Target sequence: MANNPKVSVCVMTYNQEDFIAECLDSILSQECDFDFEVIVGEDCSTDNTRSVVQEYTNKYPDVIRLLLHDENIGGEENYLLVHAAANGKYVCNMDGDDLALPGKLQAQADFMDKTPDCNIAFHRVKLLYPDGSTKDDAINYQRIEKGFYKKDILEYMAVAMHSSKMYRNSLKNSICQVLSFPIFI

Starting binder sequence: MNFNAFFIAQFLIVMQIPGFDKLSEDALHEVEEELEEFVDAVENGEKKPKDFKSKKKEIEEIVKKQ

Co-folded model of the target and the binder:
């Protein structure tokens, strides 16, 4: 397992047997000039999800760290525990039914490297519907493309997609400092 | 357990509470203190991560009062 990866990708999954393999493939195929880890919280699924994530862990034992919960603990607790296990300089979230587009990890990590005052970055996403159609998210990116401060963060971060965020895994700082310098990709 | 990541992850969750974007600076500071207190309690063994559900409800009440 990589010690001190640059990025930790946190994946929460529950009863997503039809999606989780694609999700993991989209992450594992990321071409990066740095090491990353993938931390998967498997929330005691009742379908084949657990078997799928275990197969991936066996294939990629140096990249994937698997947290198998003994009972369904719920999405929020799973999220907290998976993020608390992250060792990366940067941490990002991926829901088990979402896909990471090519270049996601490299682009966000490069942005965070170039922008030391930014503690949280997020990016545009496409919404994928069951009929295969896609639509852009509803976030007003013109309003926030210039960067934004505490007030703008509070107003716009509440609508940003979970799978679009990367944050700096720095030592404990005040919330005000975390909120002062988000920059949008 | 990485307690800094635990704190940030909690904050990212509570930012999704409807109305969070309308918090005053004083209310936001109160939320920050409540989350820091919970992290300290988990680190000290007084609380467990599963107790976050109760803490989140306390924060929801702060948001509703705005």
């Amino acid at each position: 397992m990589a010690n001190n990866p640059k990025v930790s990708v946190c994946v929460m999954t529950y009863n997503q047997e039809d999606f989780i393999a694609e999700c993991l493939d989209s992450i594992l195929s990321q071409e990066c000039d740095f090491d990353f880890e993938v931390i998967v919280g498997e929330d005691c699924s009742t379908d084949n999800t657990r078997s799928v994530v275990q197969e991936y862990t066996n294939k990629y034992p140096d990249v994937i760290r698997l947290l198998l919960h003994d009972e369904n603990i719920g999405g929020e607790e799973n999220y907290l525990l998976v993020h608390a296990a992250a060792n990366g300089k940067y941490v990002c979230n991926m829901d088990g039914d979402d896909l990471a587009l090519p270049g996601k990890l490299q682009a966000q990590a490069d942005f965070m490297d170039k922008t030391p005052d930014c503690n949280i970055a997020f990016h545009r996403v496409k919404l994928l519907y069951p009929d295969g159609s896609t639509k852009d998210d509803a976030i007003n990116y013109q309003r926030i493309e210039k960067g934004f401060y505490k007030k703008d963060i509070l107003e716009y971060m509440a609508v940003a997609m979970h799978s679009s965020k990367m944050y700096r895994n720095s030592l404990k700082n005040s919330i005000c400092q975390v909120l002062s310098f988000p920059i949008f990709i | 357990m990485n307690f800094n990541a635990f704190f940030i992850a909690q904050f990212l969750i509570v930012m999704q509470i409807p109305g969070f974007d309308k918090l005053s600076e004083d209310a936001l500071h109160e939320v920050e203190e409540e989350l820091e207190e919970f992290v300290d309690a988990v680190e000290n063994g007084e609380k467990k991560p599963k107790d976050f559900k109760s803490k989140k409800k306390e924060i929801e009440e702060i948001v509703k009062k705005q």

The target was a Vibrio glycosyltransferase family 2 protein, and the binder was a 66-residue, three-helix minibinder. All structures and outcomes below are unverified predictions from a structural model, not measurements.

The site combined a target helix bearing E76, Y79, L80, H83 and A84, a strand bearing Y167, and stretches around K150 to H162 and N169 to L179. Binder helix 1 made most of the starting contacts, largely through nonpolar side chains. Binder helix 2 reached target L154 and I175, while helix 3 met E76, L80 and L81.

## Step 1: D21->E

Binder D21, in a loop, rested against target L154 and E155. D21->E was predicted to be a neutral change, and the starting design remained the current lead. E21 only grazed L154, E155 and A158. The longer side chain kept the negative charge and apparently found no new partner.

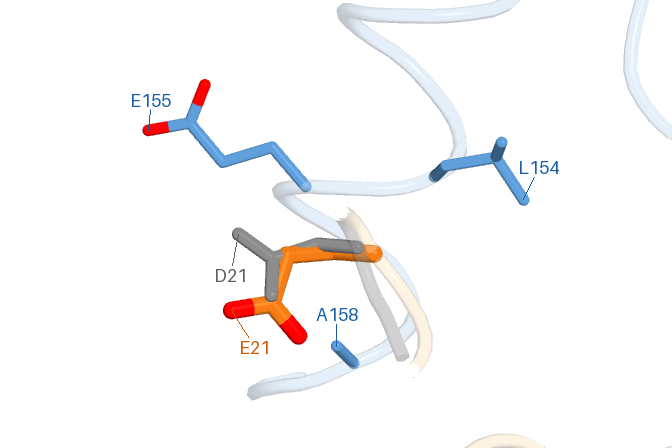
D21->E beside target L154, E155 and A158, with the old side chain gray, the new one orange and target residues blue. Throughout, dashed lines are the polar contacts of just the one model drawn; the text follows the consensus of the predictions, so the two can differ.

## Step 2: Q16->K/D21->E/V39->A

Binder Q16, in helix 1, lay against target A158 and H162. D21 met L154 and E155, and V39, in helix 2, had no stable target contact. The combination was predicted to impair binding and was dropped. K16 hydrogen-bonded to H162 but no longer packed against A158, while E21 kept the old partners and A39 made no contact. Since D21->E alone had been neutral, a charge at position 16 was a plausible cause, though it was not isolated.

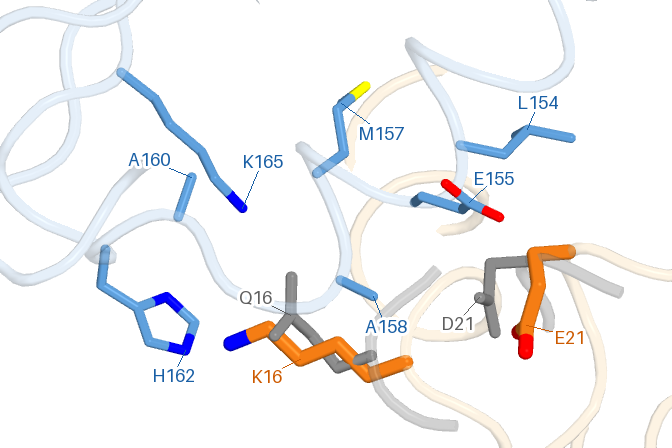
Q16->K and D21->E near target L154, E155, A158 and H162.

## Step 3: F52->I

Binder F52, in helix 3, packed against target L80. With F52->I, the complex was expected to form less readily, so F52 stayed. I52 touched both E76 and L80, but binder Q10 lost its contact with L80. A flat aromatic ring may have organized the packing around this leucine better than a smaller, branched side chain.

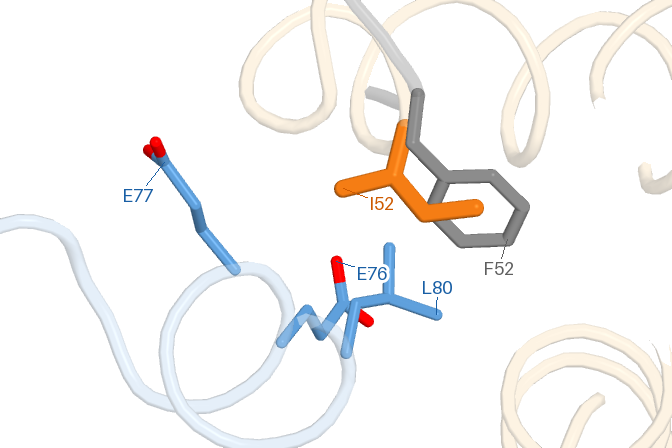
F52->I near target E76, E77 and L80.

## Step 4: A5->N

Binder A5, early in helix 1, only brushed target H83, A84, Y167 and N169. Following A5->N, the binder was predicted to bind more tightly, and this variant became the current lead. N5 hydrogen-bonded to the backbone of H83 and A86, where the target helix gives way to a loop. Its amide probably satisfied polar groups that a methyl could not, outweighing the loss of hydrogen bonds from binder N2 to A86 and from binder E32 to I175.

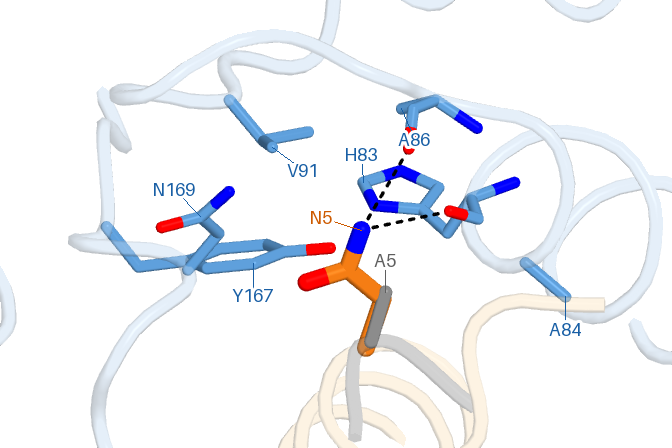
A5->N among target H83, A84, A86, Y167 and N169.

## Step 5: F6->W/I8->V/E32->Q

In binder helix 1, F6 covered target L80 and A84, and I8 met Y167 and L171. E32, in helix 2, lightly touched S174 and I175. The variant's predicted affinity fell sharply, and it was discarded. No reliable bound arrangement emerged, so new contacts could not be assigned. Tryptophan may have crowded the target helix, or valine may have underfilled the space beside Y167, but the three effects could not be separated.

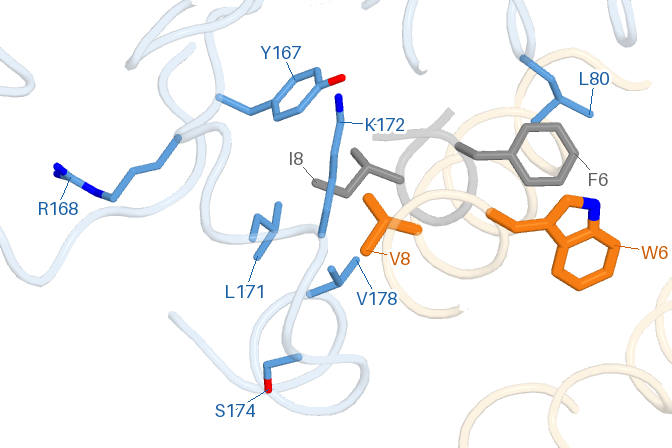
F6->W and I8->V with target L80, Y167 and L171.

## Step 6: V39->A

Binder V39, in helix 2, made no lasting contact with the target. V39->A left the modelled hold on the target tighter and was carried into the current lead. A39 made no contact either, so the interface did not explain the gain. Alanine favors helices more than valine does and may have steadied the binder's fold. The result also made this mutation an unlikely cause of the loss in step 2.

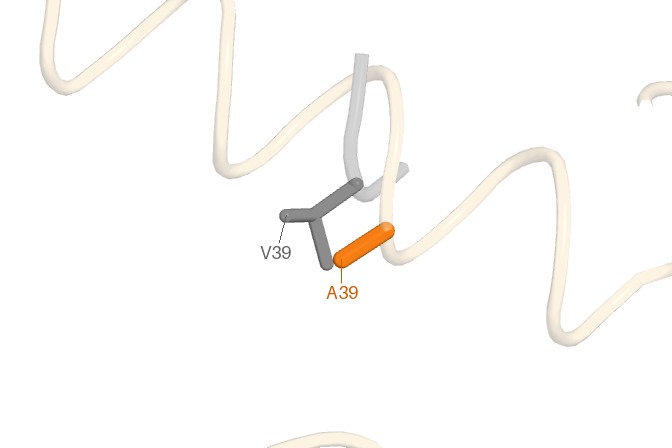
V39->A, with no target residue close enough to be drawn.

## Step 7: F7->R

Binder F7, in helix 1, had touched target I175 at the start but had no stable contact in the current lead. F7->R was computed to make little difference and was not adopted. R7 also lacked a steady partner, although binder L12 gained contact with target Y79. Tolerance of a charge in place of an aromatic ring suggested that this position was fairly exposed.

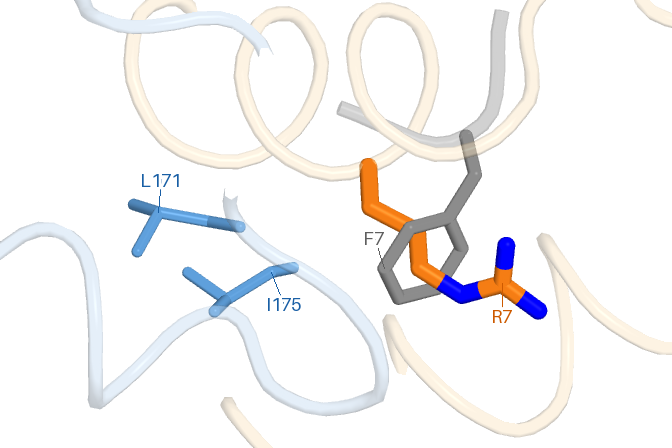
F7->R near target L171 and I175.

## Step 8: A9->L

Binder A9, in helix 1, sat against target Y79, L80 and H83. A9->L was predicted to impair binding severely and was rejected. The model could not place the variant on the target with confidence. The alanine methyl probably filled the available space, leaving leucine no room without pushing the two helices apart.

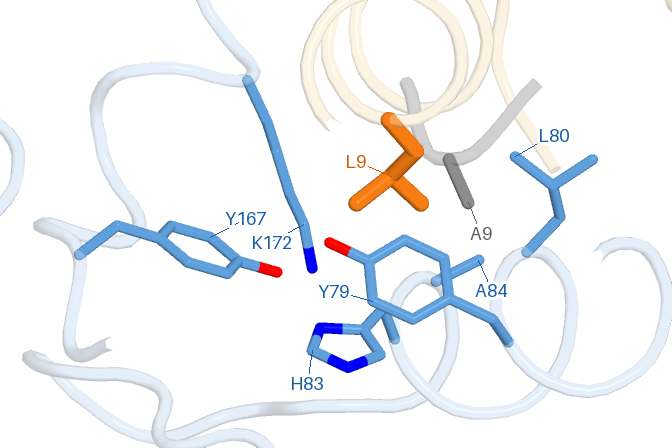
A9->L with target Y79, L80, H83 and Y167.

## Step 9: F7->R/Q10->A/E32->D

Binder Q10, in helix 1, packed against target L80, whereas F7 and E32 had no stable contacts in the current lead. With these mutations, the complex was expected to form more readily, and all three were carried forward.

R7 now hydrogen-bonded to the backbone of target L171, and A10 only grazed L80. D32 hydrogen-bonded to S174 and the I175 backbone while packing against S174, I175 and C176. Binder Q16 also gained a hydrogen bond to the A158 backbone. The shorter acid may have suited the turn leading into the target helix at I175. However, F7->R alone had been neutral and the other two mutations were never isolated, so the gain belonged to the set.

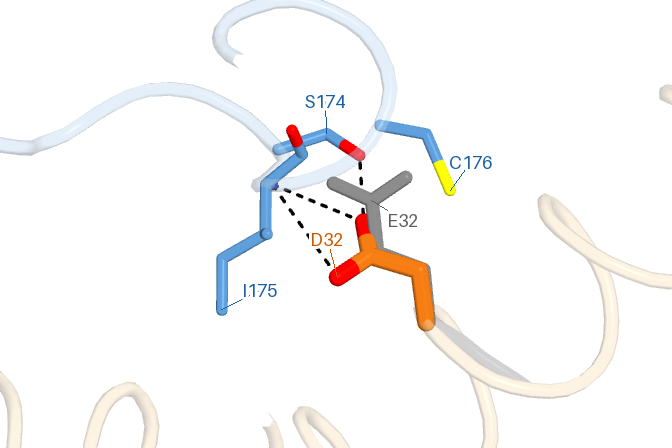
E32->D beside target S174, I175 and C176, with the old binder laid onto the new pose.

## Step 10: I13->V/L28->I/H29->Y

Binder I13, in helix 1, contacted target E76, Y79 and L80. In helix 2, L28 met L154 and C176, and H29 brushed C176. Following these mutations, the binder was predicted to bind far less tightly, and the current lead was retained. V13 no longer reached L80, I28 lost L154, and Y29 settled against C176. Binder L12 also lost target Y167. Poorer nonpolar packing was a likely cause, though no single mutation could be blamed.

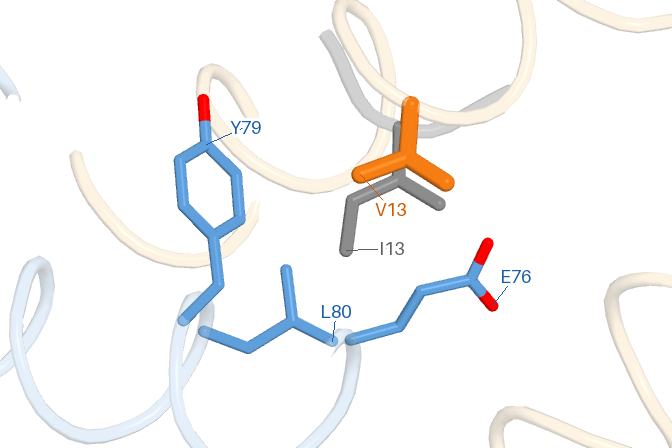
I13->V facing target E76, Y79 and L80.

## Step 11: M15->A

Binder M15, late in helix 1, rested on target M157. The M15->A variant's predicted affinity was maintained, and the current lead did not change. A15 still touched M157, binder F11 gained contact with it, and the hydrogen bond from binder Q16 moved from the backbone of A158 to that of A160. Neighboring residues may have compensated for the shorter side chain.

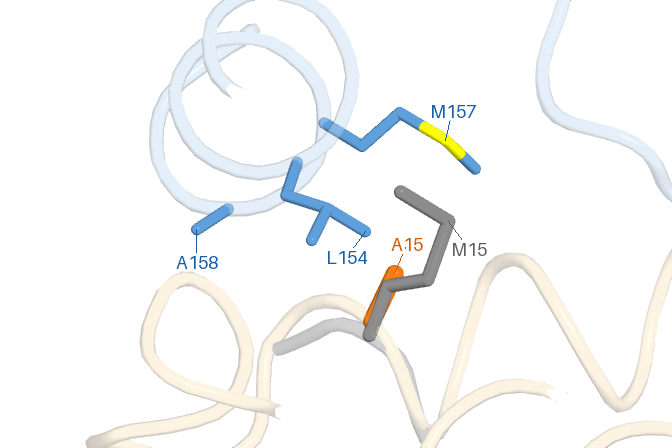
M15->A near target L154, M157 and A158.

## Step 12: N2->G

Binder N2, in the loop before helix 1, formed a backbone-to-backbone hydrogen bond with target A84. N2->G left the modelled hold much looser and was not kept. G2 lost that bond and scarcely reached A84, although binder R7 gained a bond to the target N173 backbone. Glycine has the backbone groups needed for the original bond, so its added flexibility may have been what released this end of the binder.

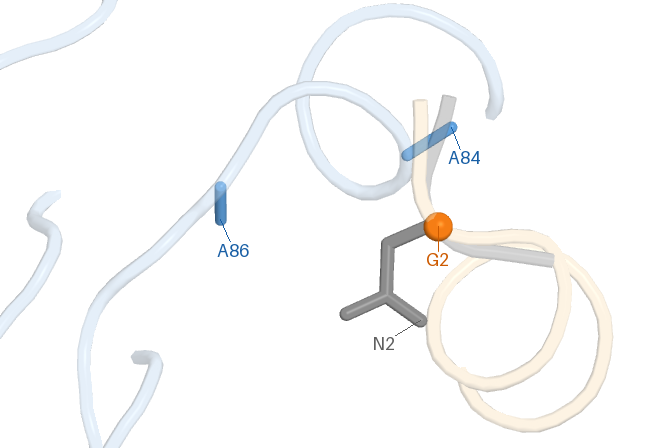
N2->G beside target A84 and A86.

## Step 13: L12->V

Binder L12, in helix 1, packed against target Y167. L12->V was predicted to give a weaker binder, so L12 stayed. V12 lost Y167 and only grazed Y79, and binder Q16 exchanged its hydrogen bond to the A158 backbone for one to H162. Valine was probably too short to reach the tyrosine ring.

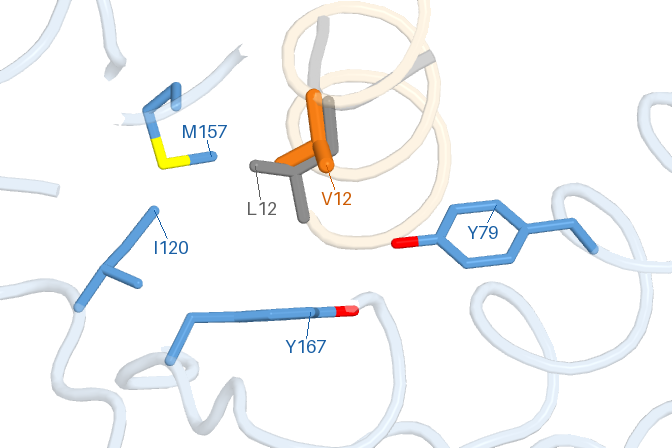
L12->V among target Y79, I120, M157 and Y167.

## Step 14: I8->L/A9->G/D32->S

Binder I8 contacted target Y167 and L171, A9 sat against Y79 and H83, and D32 made its hydrogen bonds and packing contacts along S174 to C176. The combination was predicted to impair binding greatly and was discarded. L8 kept Y167 but lost L171, G9 only brushed Y79 and L80, and S32 packed against I175 without the hydrogen bonds. Any of these losses could have contributed, and glycine may also have destabilized helix 1.

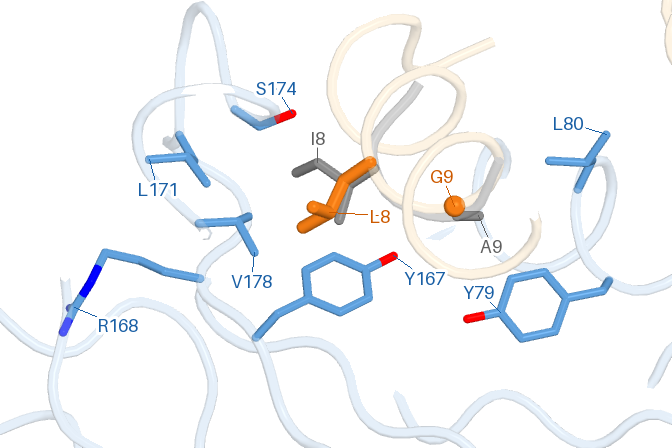
I8->L and A9->G with target Y79, L80, Y167 and L171.

## Step 15: K50->A

Binder K50, in helix 3, made only glancing contact with target E77. With K50->A, the complex was expected to form about as readily, and the current lead stood. A50 was similarly marginal to the interface. Despite the opposite charges, the lysine had formed no steady salt bridge with E77, so there was probably little to lose.

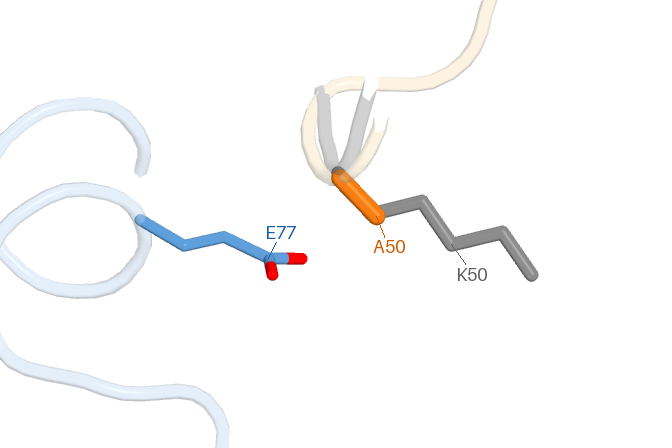
K50->A near target E77.

## Final design and requirements of the site

The best design was the step 9 variant, carrying A5->N/F7->R/Q10->A/E32->D/V39->A. It had a confidently modelled interface and was predicted to bind far better than the starting design.

Final binder sequence: MNFNNFRIAAFLIVMQIPGFDKLSEDALHEVDEELEEFADAVENGEKKPKDFKSKKKEIEEIVKKQ

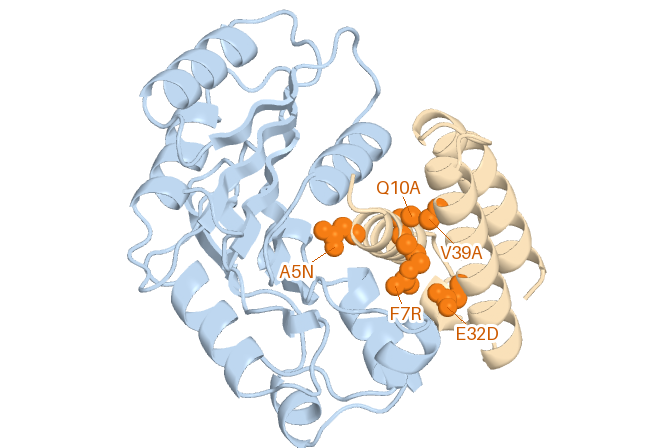
The final complex, with the target pale blue, the binder pale orange and side chains that differ from the start as orange spheres.

The predictions favored a closely fitted nonpolar face on binder helix 1, with a small alanine at position 9 against target Y79 and H83 and a leucine at 12 to reach Y167. Aromatic F52 was preferred to isoleucine over target L80. Binder F6, I8, I13 and L28 also carried nonpolar contacts, although they were changed only in combinations.

Around this core, the predictions favored polar contacts to the target backbone, from binder N2 to A84 and from N5 to H83 and A86. Binder D32 at target S174 and I175, and R7 at L171, were favored as part of a set with A10. Alanine was preferred at 39, away from the interface, while positions 15, 21 and 50 tolerated the substitutions tried. The predictions argued against bulk at 9, a shorter side chain at 12 and glycine at 2, and, less certainly, against lysine at 16 or any trimming of the nonpolar core.